Interviewer: How does a binder grip an exposed strand edge where greasy side chains sit among positive charges? That is the problem posed by the double-stranded RNA-binding domain of Rickettsia africae ribonuclease 3.

The target is: DPKTALQEWAQASDHHLPIYRLIKREGASHSSTFTVLVKVKDYEQTGTGHAIKEAEKNAARSLLHRLKN

The starting 93-residue minibinder is: MEELYRLAVEAVARAAESALGIYRFELDGFSYRVQRVDIPEAPELYAYRIYIMKNGFVLYVEVPLLKDASLESIEAGVEDVMPILEEWIRDRQ

Co-folded model of the target and the binder:
Amino acid sequence: DPKTALQEWAQASDHHLPIYRLIKREGASHSSTFTVLVKVKDYEQTGTGHAIKEAEKNAARSLLHRLKN
Amino acid sequence: MEELYRLAVEAVARAAESALGIYRFELDGFSYRVQRVDIPEAPELYAYRIYIMKNGFVLYVEVPLLKDASLESIEAGVEDVMPILEEWIRDRQ
Repeated sequence: DPKTALQEWAQASDHHLPIYRLIKREGASHSSTFTVLVKVKDYEQTGTGHAIKEAEKNAARSLLHRLKN
Repeated sequence: MEELYRLAVEAVARAAESALGIYRFELDGFSYRVQRVDIPEAPELYAYRIYIMKNGFVLYVEVPLLKDASLESIEAGVEDVMPILEEWIRDRQ
């Protein structure tokens, strides 16, 4: 799970927790698209999804990919 | 969820009145913090960040309100973000 992996990476590095922010909600109430920003210290990345948890997972996955490179 | 709505409205109202602009509460195993922040682009407004936290996971949403916002404005602003908080809670049960 990318959110858990990001939390573990953050804990191992400098004890800053990942903080997610809902920055955008688009569409009708039954077909919303959410955009979430995740920030860890000076690193940040966005992710989108049709549910908040999906957007959070995608943001976390993208940030982890960036951090590993 | 009526209880969360009432507490969140109270928290925003109290953060609006406090010098530090911060108010915290807990409900049903979740921790909440409301933090008033300036909006540089809109000096007539404050943004109230409502943080919801559990098990090291943190999400926040922002409720922008006039600096002299009425209770009715606070209520409407909190109501708008309640579905987001409710979904986040469901995902962690």

Designer: Nothing here has been made or tested, so all structures and outcomes are predictions. The binder's fourth strand pairs with the backbone of target Tyr20 and Leu22, while its second helix meets target Arg25, Ile52, Lys53 and Glu56.

Interviewer: Is the binder stickier with proline in place of Asn55, lysine in place of Glu62 and leucine in place of Ile84?

Designer: No, it is predicted to be far less sticky, with no reliable placement. Originally, Asn55 hydrogen-bonds to target Gln7, Glu62 pairs with target Arg21, and Ile84 rests against target Leu22, Arg25 and Ile52. Lysine may repel Arg21, but this trial cannot separate the edits.

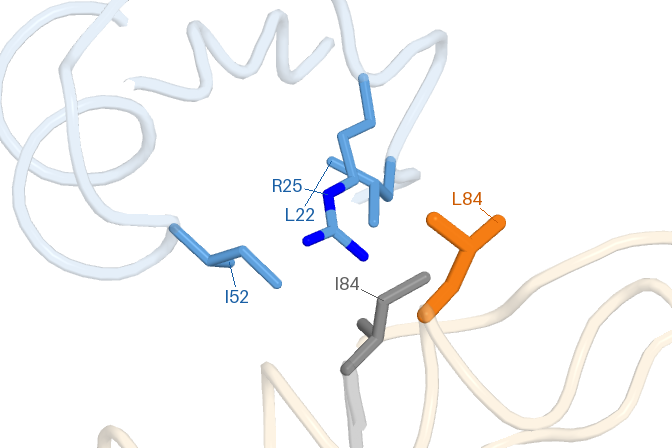
Leucine (orange) in place of Ile84 (gray), with target Leu22, Arg25 and Ile52 (blue). The close-ups each come from a single predicted structure, whose polar contacts are dashed; a bond that most other predictions lack is treated as absent in the text.

Interviewer: Which way does affinity shift with tryptophan in place of Tyr60, glutamine in place of Glu62 and aspartate in place of Pro83?

Designer: Sharply downward, by prediction, with no convincing complex. Tyr60 normally lies against target Ile19 and Arg21, while Pro83 has no lasting contact. A bulkier ring or the loss of Glu62's charge could be responsible.

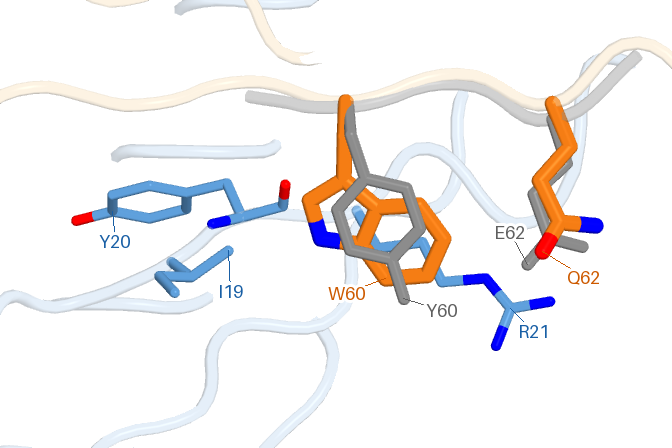
Tryptophan in place of Tyr60 and glutamine in place of Glu62, overlaid on the earlier pose beside target Ile19, Tyr20 and Arg21.

Interviewer: Is binding predicted to strengthen with methionine in place of Arg33 and arginine in place of Glu79?

Designer: Yes, it appears stronger, and this becomes the current lead. Neither position steadily touches the target before or after, and binder Arg49 now approaches the like-charged target Arg21. The contacts don't explain the gain.

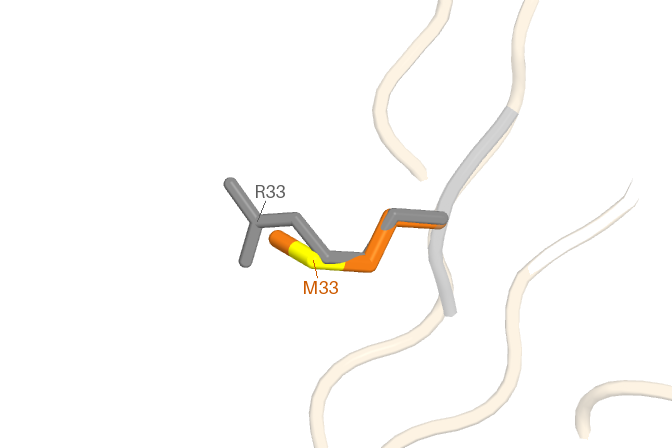
Methionine in place of Arg33, with no target residue nearby.

Interviewer: Does asparagine in place of Arg92 make the current lead stickier?

Designer: Yes, it is modelled as stickier, and the edit stays. Arg92 forms a salt bridge with target Glu56 but sits near positive target Lys3. Neutral asparagine only grazes that lysine, so relieving repulsion at this loop may outweigh losing the bridge.

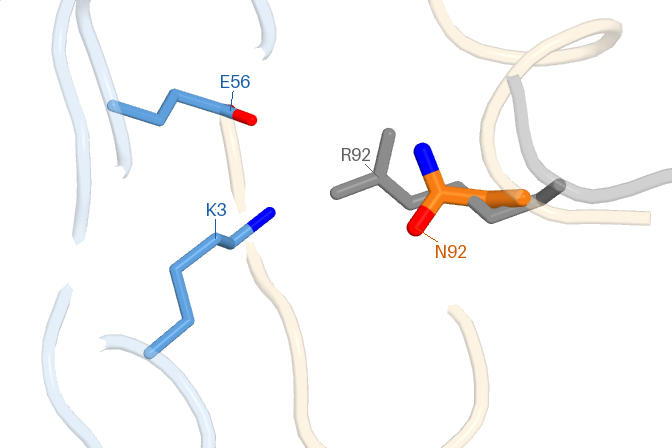
Asparagine in place of Arg92, with target Lys3 and Glu56.

Interviewer: Where does affinity go with glutamine in place of Phe57 and alanine in place of Val58?

Designer: Predicted affinity drops steeply. Phe57 nestles against target Lys3, Thr4 and Gln7, whereas glutamine merely brushes the surface. Alanine keeps the backbone bond to target Tyr20 and adds one to Pro18, but loses valine's packing against target Ile19. Binder Asn55 and Gly56 also lose their hydrogen bonds to target Gln7.

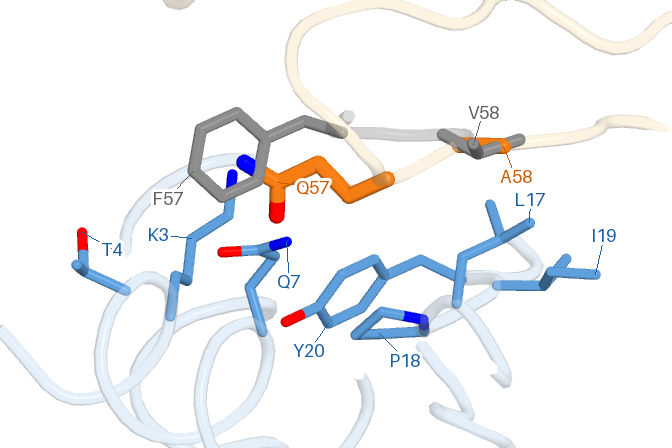
Glutamine in place of Phe57 and alanine in place of Val58, with target Lys3, Gln7, Pro18, Ile19 and Tyr20.

Interviewer: Is stronger binding expected from methionine in place of Phe57 and aspartate in place of Glu62?

Designer: No, much weaker binding is expected, and the docking becomes uncertain. Methionine lacks the flat ring that meets the target helix, and aspartate has less reach toward target Arg21. Either could matter.

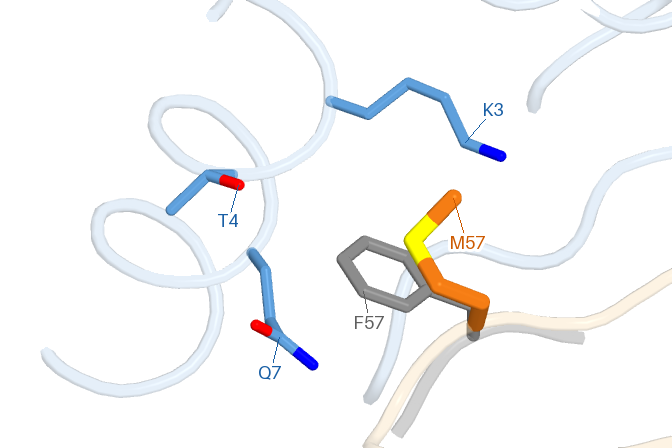
Methionine in place of Phe57, overlaid on the earlier pose beside target Lys3, Thr4 and Gln7.

Interviewer: Do tryptophan in place of Phe57, threonine in place of Leu59 and isoleucine in place of Val61 add stickiness?

Designer: No, computed stickiness falls greatly, with no settled arrangement. In the current lead, Leu59 lies against target Tyr20 and Arg21, and Val61 against target Leu22. Adding bulk on either side of a smaller, polar residue may spoil the strand's fit.

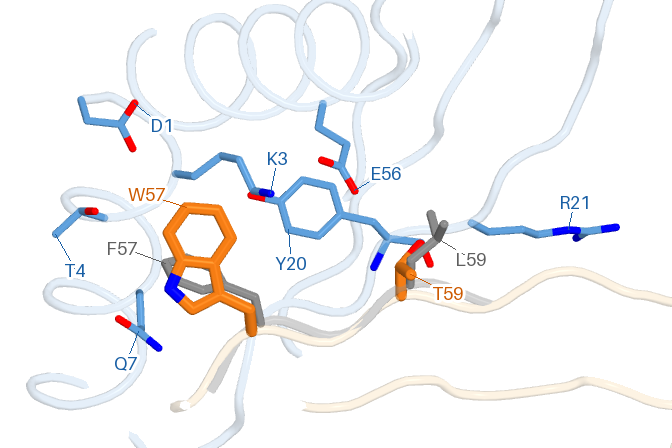
Tryptophan in place of Phe57 and threonine in place of Leu59, overlaid on the earlier pose beside target Lys3, Gln7, Tyr20 and Arg21.

Interviewer: Which way does glycine in place of Ala16 move affinity?

Designer: Neither way; predicted affinity is about unchanged, and alanine stays. This first-helix position has no persistent target contact with either residue.

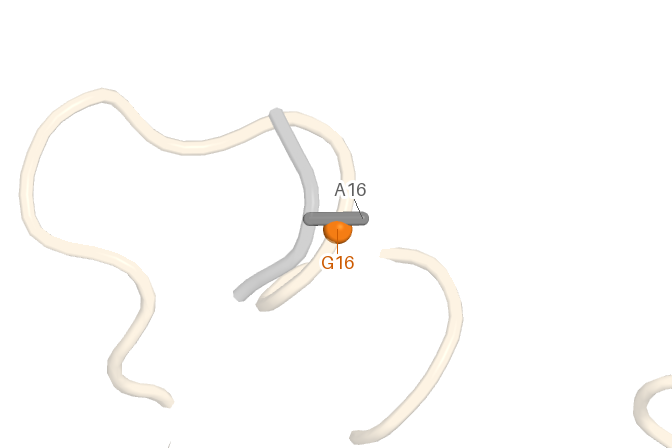
Glycine in place of Ala16, with no target residue nearby.

Interviewer: Does aspartate in place of Glu62, alone, strengthen predicted binding?

Designer: No, it appears far weaker, and no dependable complex emerges. The charge is the same but the side chain is one carbon shorter, suggesting that the salt bridge to target Arg21 needs glutamate's reach.

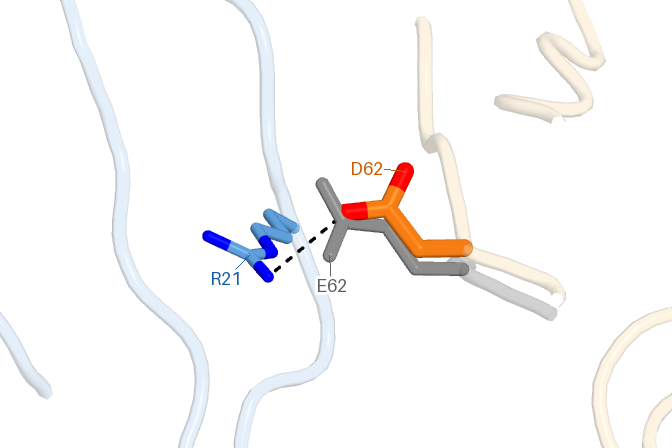
Aspartate in place of Glu62, with target Arg21.

Interviewer: Is the binder stickier with leucine in place of Phe57 and valine in place of Leu59?

Designer: No, it is predicted to be much less sticky, and its placement is unclear. Both replacements are hydrophobic but smaller, so they may leave gaps against the target's helix and strand.

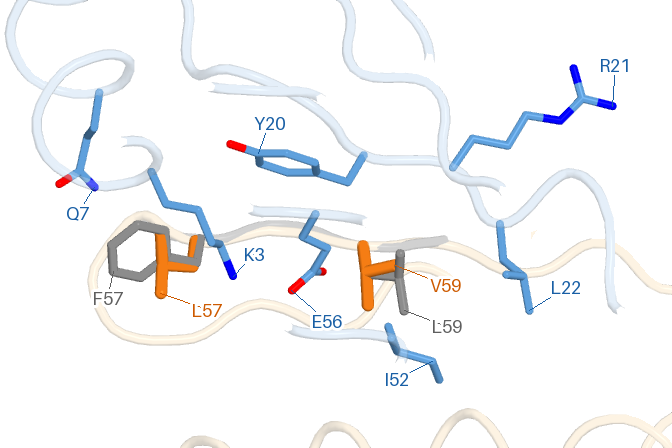
Leucine in place of Phe57 and valine in place of Leu59, overlaid on the earlier pose beside target Lys3, Gln7, Tyr20 and Arg21.

Interviewer: How does affinity respond to proline in place of Asp38, glutamate in place of Met53 and tyrosine in place of Ile84?

Designer: It is predicted to rise, and all three join the current lead. Tyrosine retains isoleucine's packing with target Leu22, Arg25 and Ile52, reaches target Phe34, and hydrogen-bonds to Arg25. A ring with a polar tip plausibly suits this mixed patch. The other positions lack steady contacts before and after, but may still contribute.

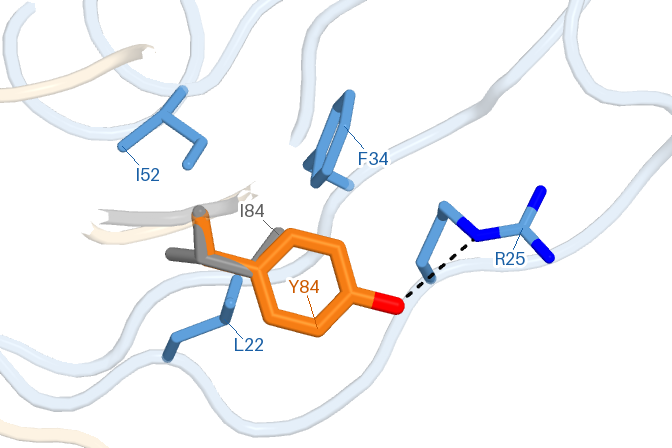
Tyrosine in place of Ile84, with target Leu22, Arg25, Phe34 and Ile52.

Interviewer: Should isoleucine in place of Val58 and lysine in place of Glu87 tighten binding?

Designer: No, modelled binding is far weaker, without a trustworthy orientation. Glu87 touches target Ile52 and hydrogen-bonds to its backbone, an acceptor role that lysine's side chain cannot fill. Isoleucine might also crowd target Ile19.

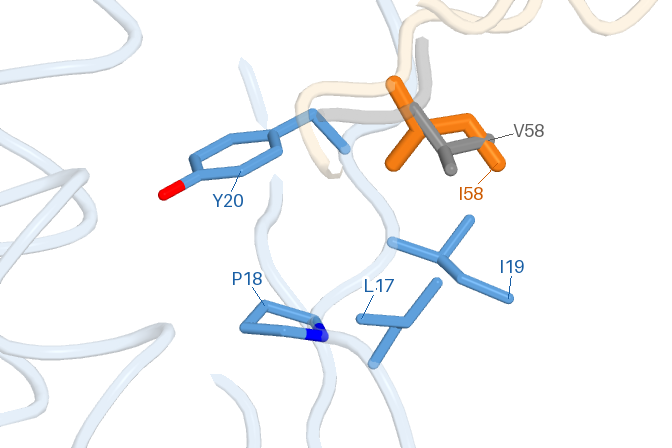
Isoleucine in place of Val58, overlaid on the earlier pose beside target Leu17 through Tyr20.

Interviewer: Does stickiness grow with asparagine in place of Tyr60, lysine in place of Glu62 and glutamine in place of Glu87?

Designer: No, it is expected to fall sharply, and no clear binding mode remains. The edits remove the ring covering target Ile19 and Arg21, reverse the charge facing Arg21, and neutralize the partner of target Ile52's backbone. Their separate costs are unknown.

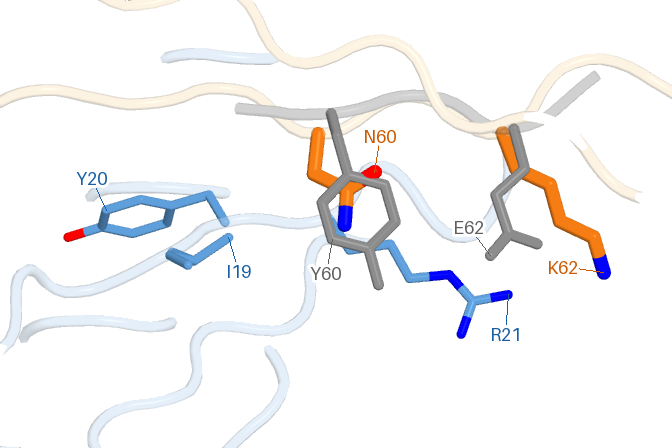
Asparagine in place of Tyr60 and lysine in place of Glu62, overlaid on the earlier pose beside target Ile19, Tyr20 and Arg21.

Interviewer: Where do valine in place of Leu59 and threonine in place of Tyr60 send affinity?

Designer: Far downward in the prediction, leaving the complex unresolved. Both replacements generally favor strands, but may be too short to cover target Ile19, Tyr20 and Arg21 as the originals do.

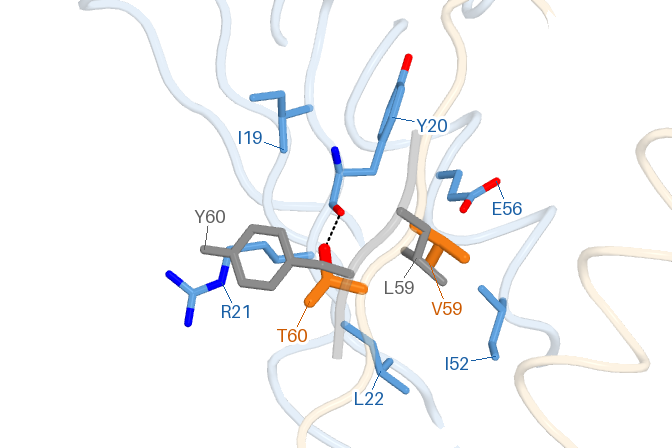
Valine in place of Leu59 and threonine in place of Tyr60, with target Ile19 through Leu22.

Interviewer: Is binding stronger with isoleucine in place of Tyr84, arginine in place of Trp88 and tryptophan in place of Asp91?

Designer: No, it is computed to be much weaker, with no reliable fit. The helix gives up tyrosine's added reach, the tryptophan that hydrogen-bonds to target Glu56, and the aspartate beside target Lys53. Any of these could contribute.

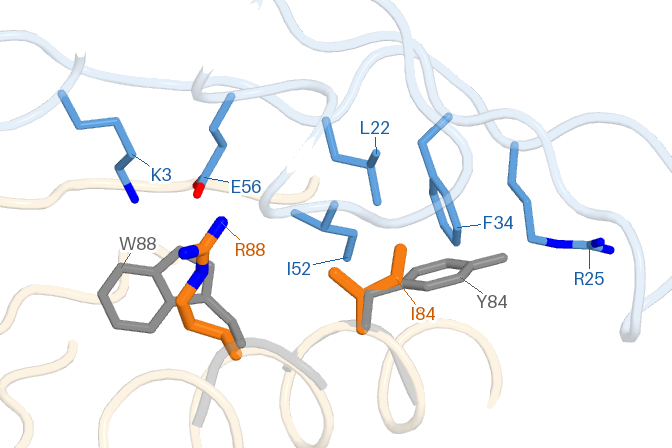
Isoleucine in place of Tyr84 and arginine in place of Trp88, overlaid on the earlier pose beside target Arg25, Phe34, Ile52 and Glu56.

Interviewer: Does glutamate in place of Ala19 make the binder stickier?

Designer: No, it is predicted to be about equally sticky, and the edit is dropped. Neither residue at this loop position steadily engages the target.

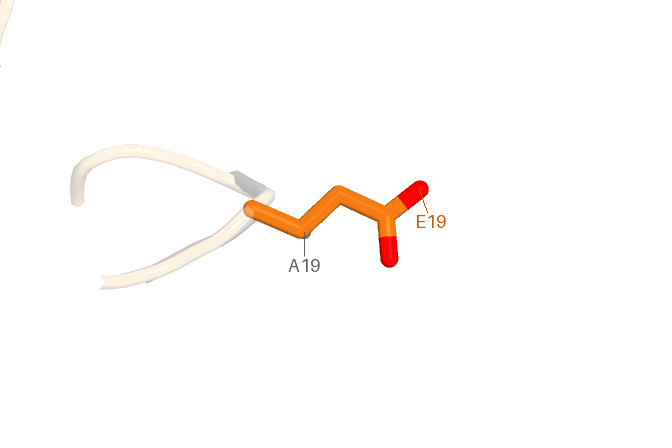
Glutamate in place of Ala19, with no target residue nearby.

Interviewer: Which way does threonine in place of Val58 shift affinity?

Designer: Neither way appreciably, by prediction, so valine stays. Similarly shaped threonine loses the packing against target Ile19 but keeps the backbone bond to target Tyr20, suggesting that this packing is dispensable.

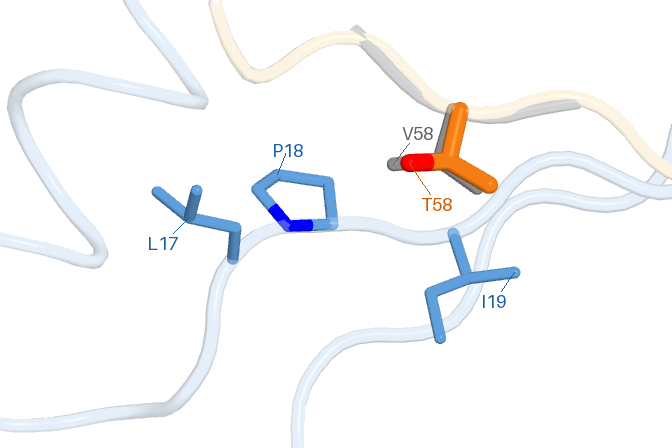
Threonine in place of Val58, with target Leu17, Pro18 and Ile19.

Interviewer: Which design is best overall?

Designer: The current lead, predicted to bind far better than the start. It carries Met33, Pro38, Glu53, Arg79, Tyr84 and Asn92, and its modelled interface is confident.

Its sequence is: MEELYRLAVEAVARAAESALGIYRFELDGFSYMVQRVPIPEAPELYAYRIYIEKNGFVLYVEVPLLKDASLESIEAGVRDVMPYLEEWIRDNQ

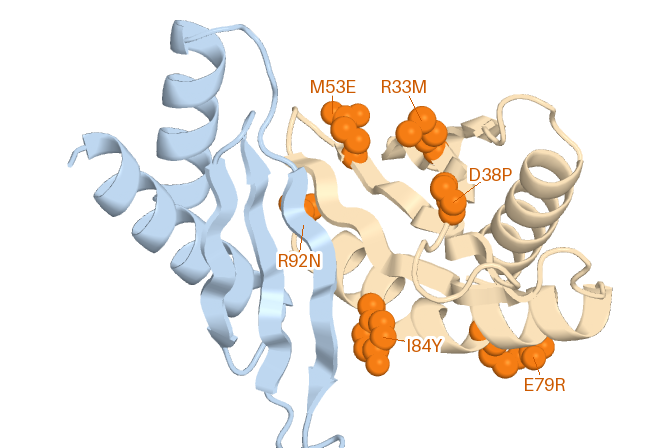
The final complex, with the target pale blue, the binder pale orange and the changed side chains as orange spheres.

Interviewer: What does this target want from a binder?

Designer: The predictions favor a strand paired with target Tyr20 and Leu22, carrying a full-length glutamate at binder position 62 for target Arg21. Combined edits suggest keeping aromatic Phe57 and Tyr60 and hydrophobic Leu59 and Val61 on that strand, while position 58 accepts valine or threonine.

On the binder's helix, again judging from combined edits, they favor Tyr84 against the patch around target Phe34, Glu87 at target Ile52's backbone, Trp88 by target Glu56 and Asp91 by target Lys53. They prefer neutral asparagine to arginine at position 92, near target Lys3, and they argue against shortening Glu62, removing its negative charge or shrinking the strand's large side chains.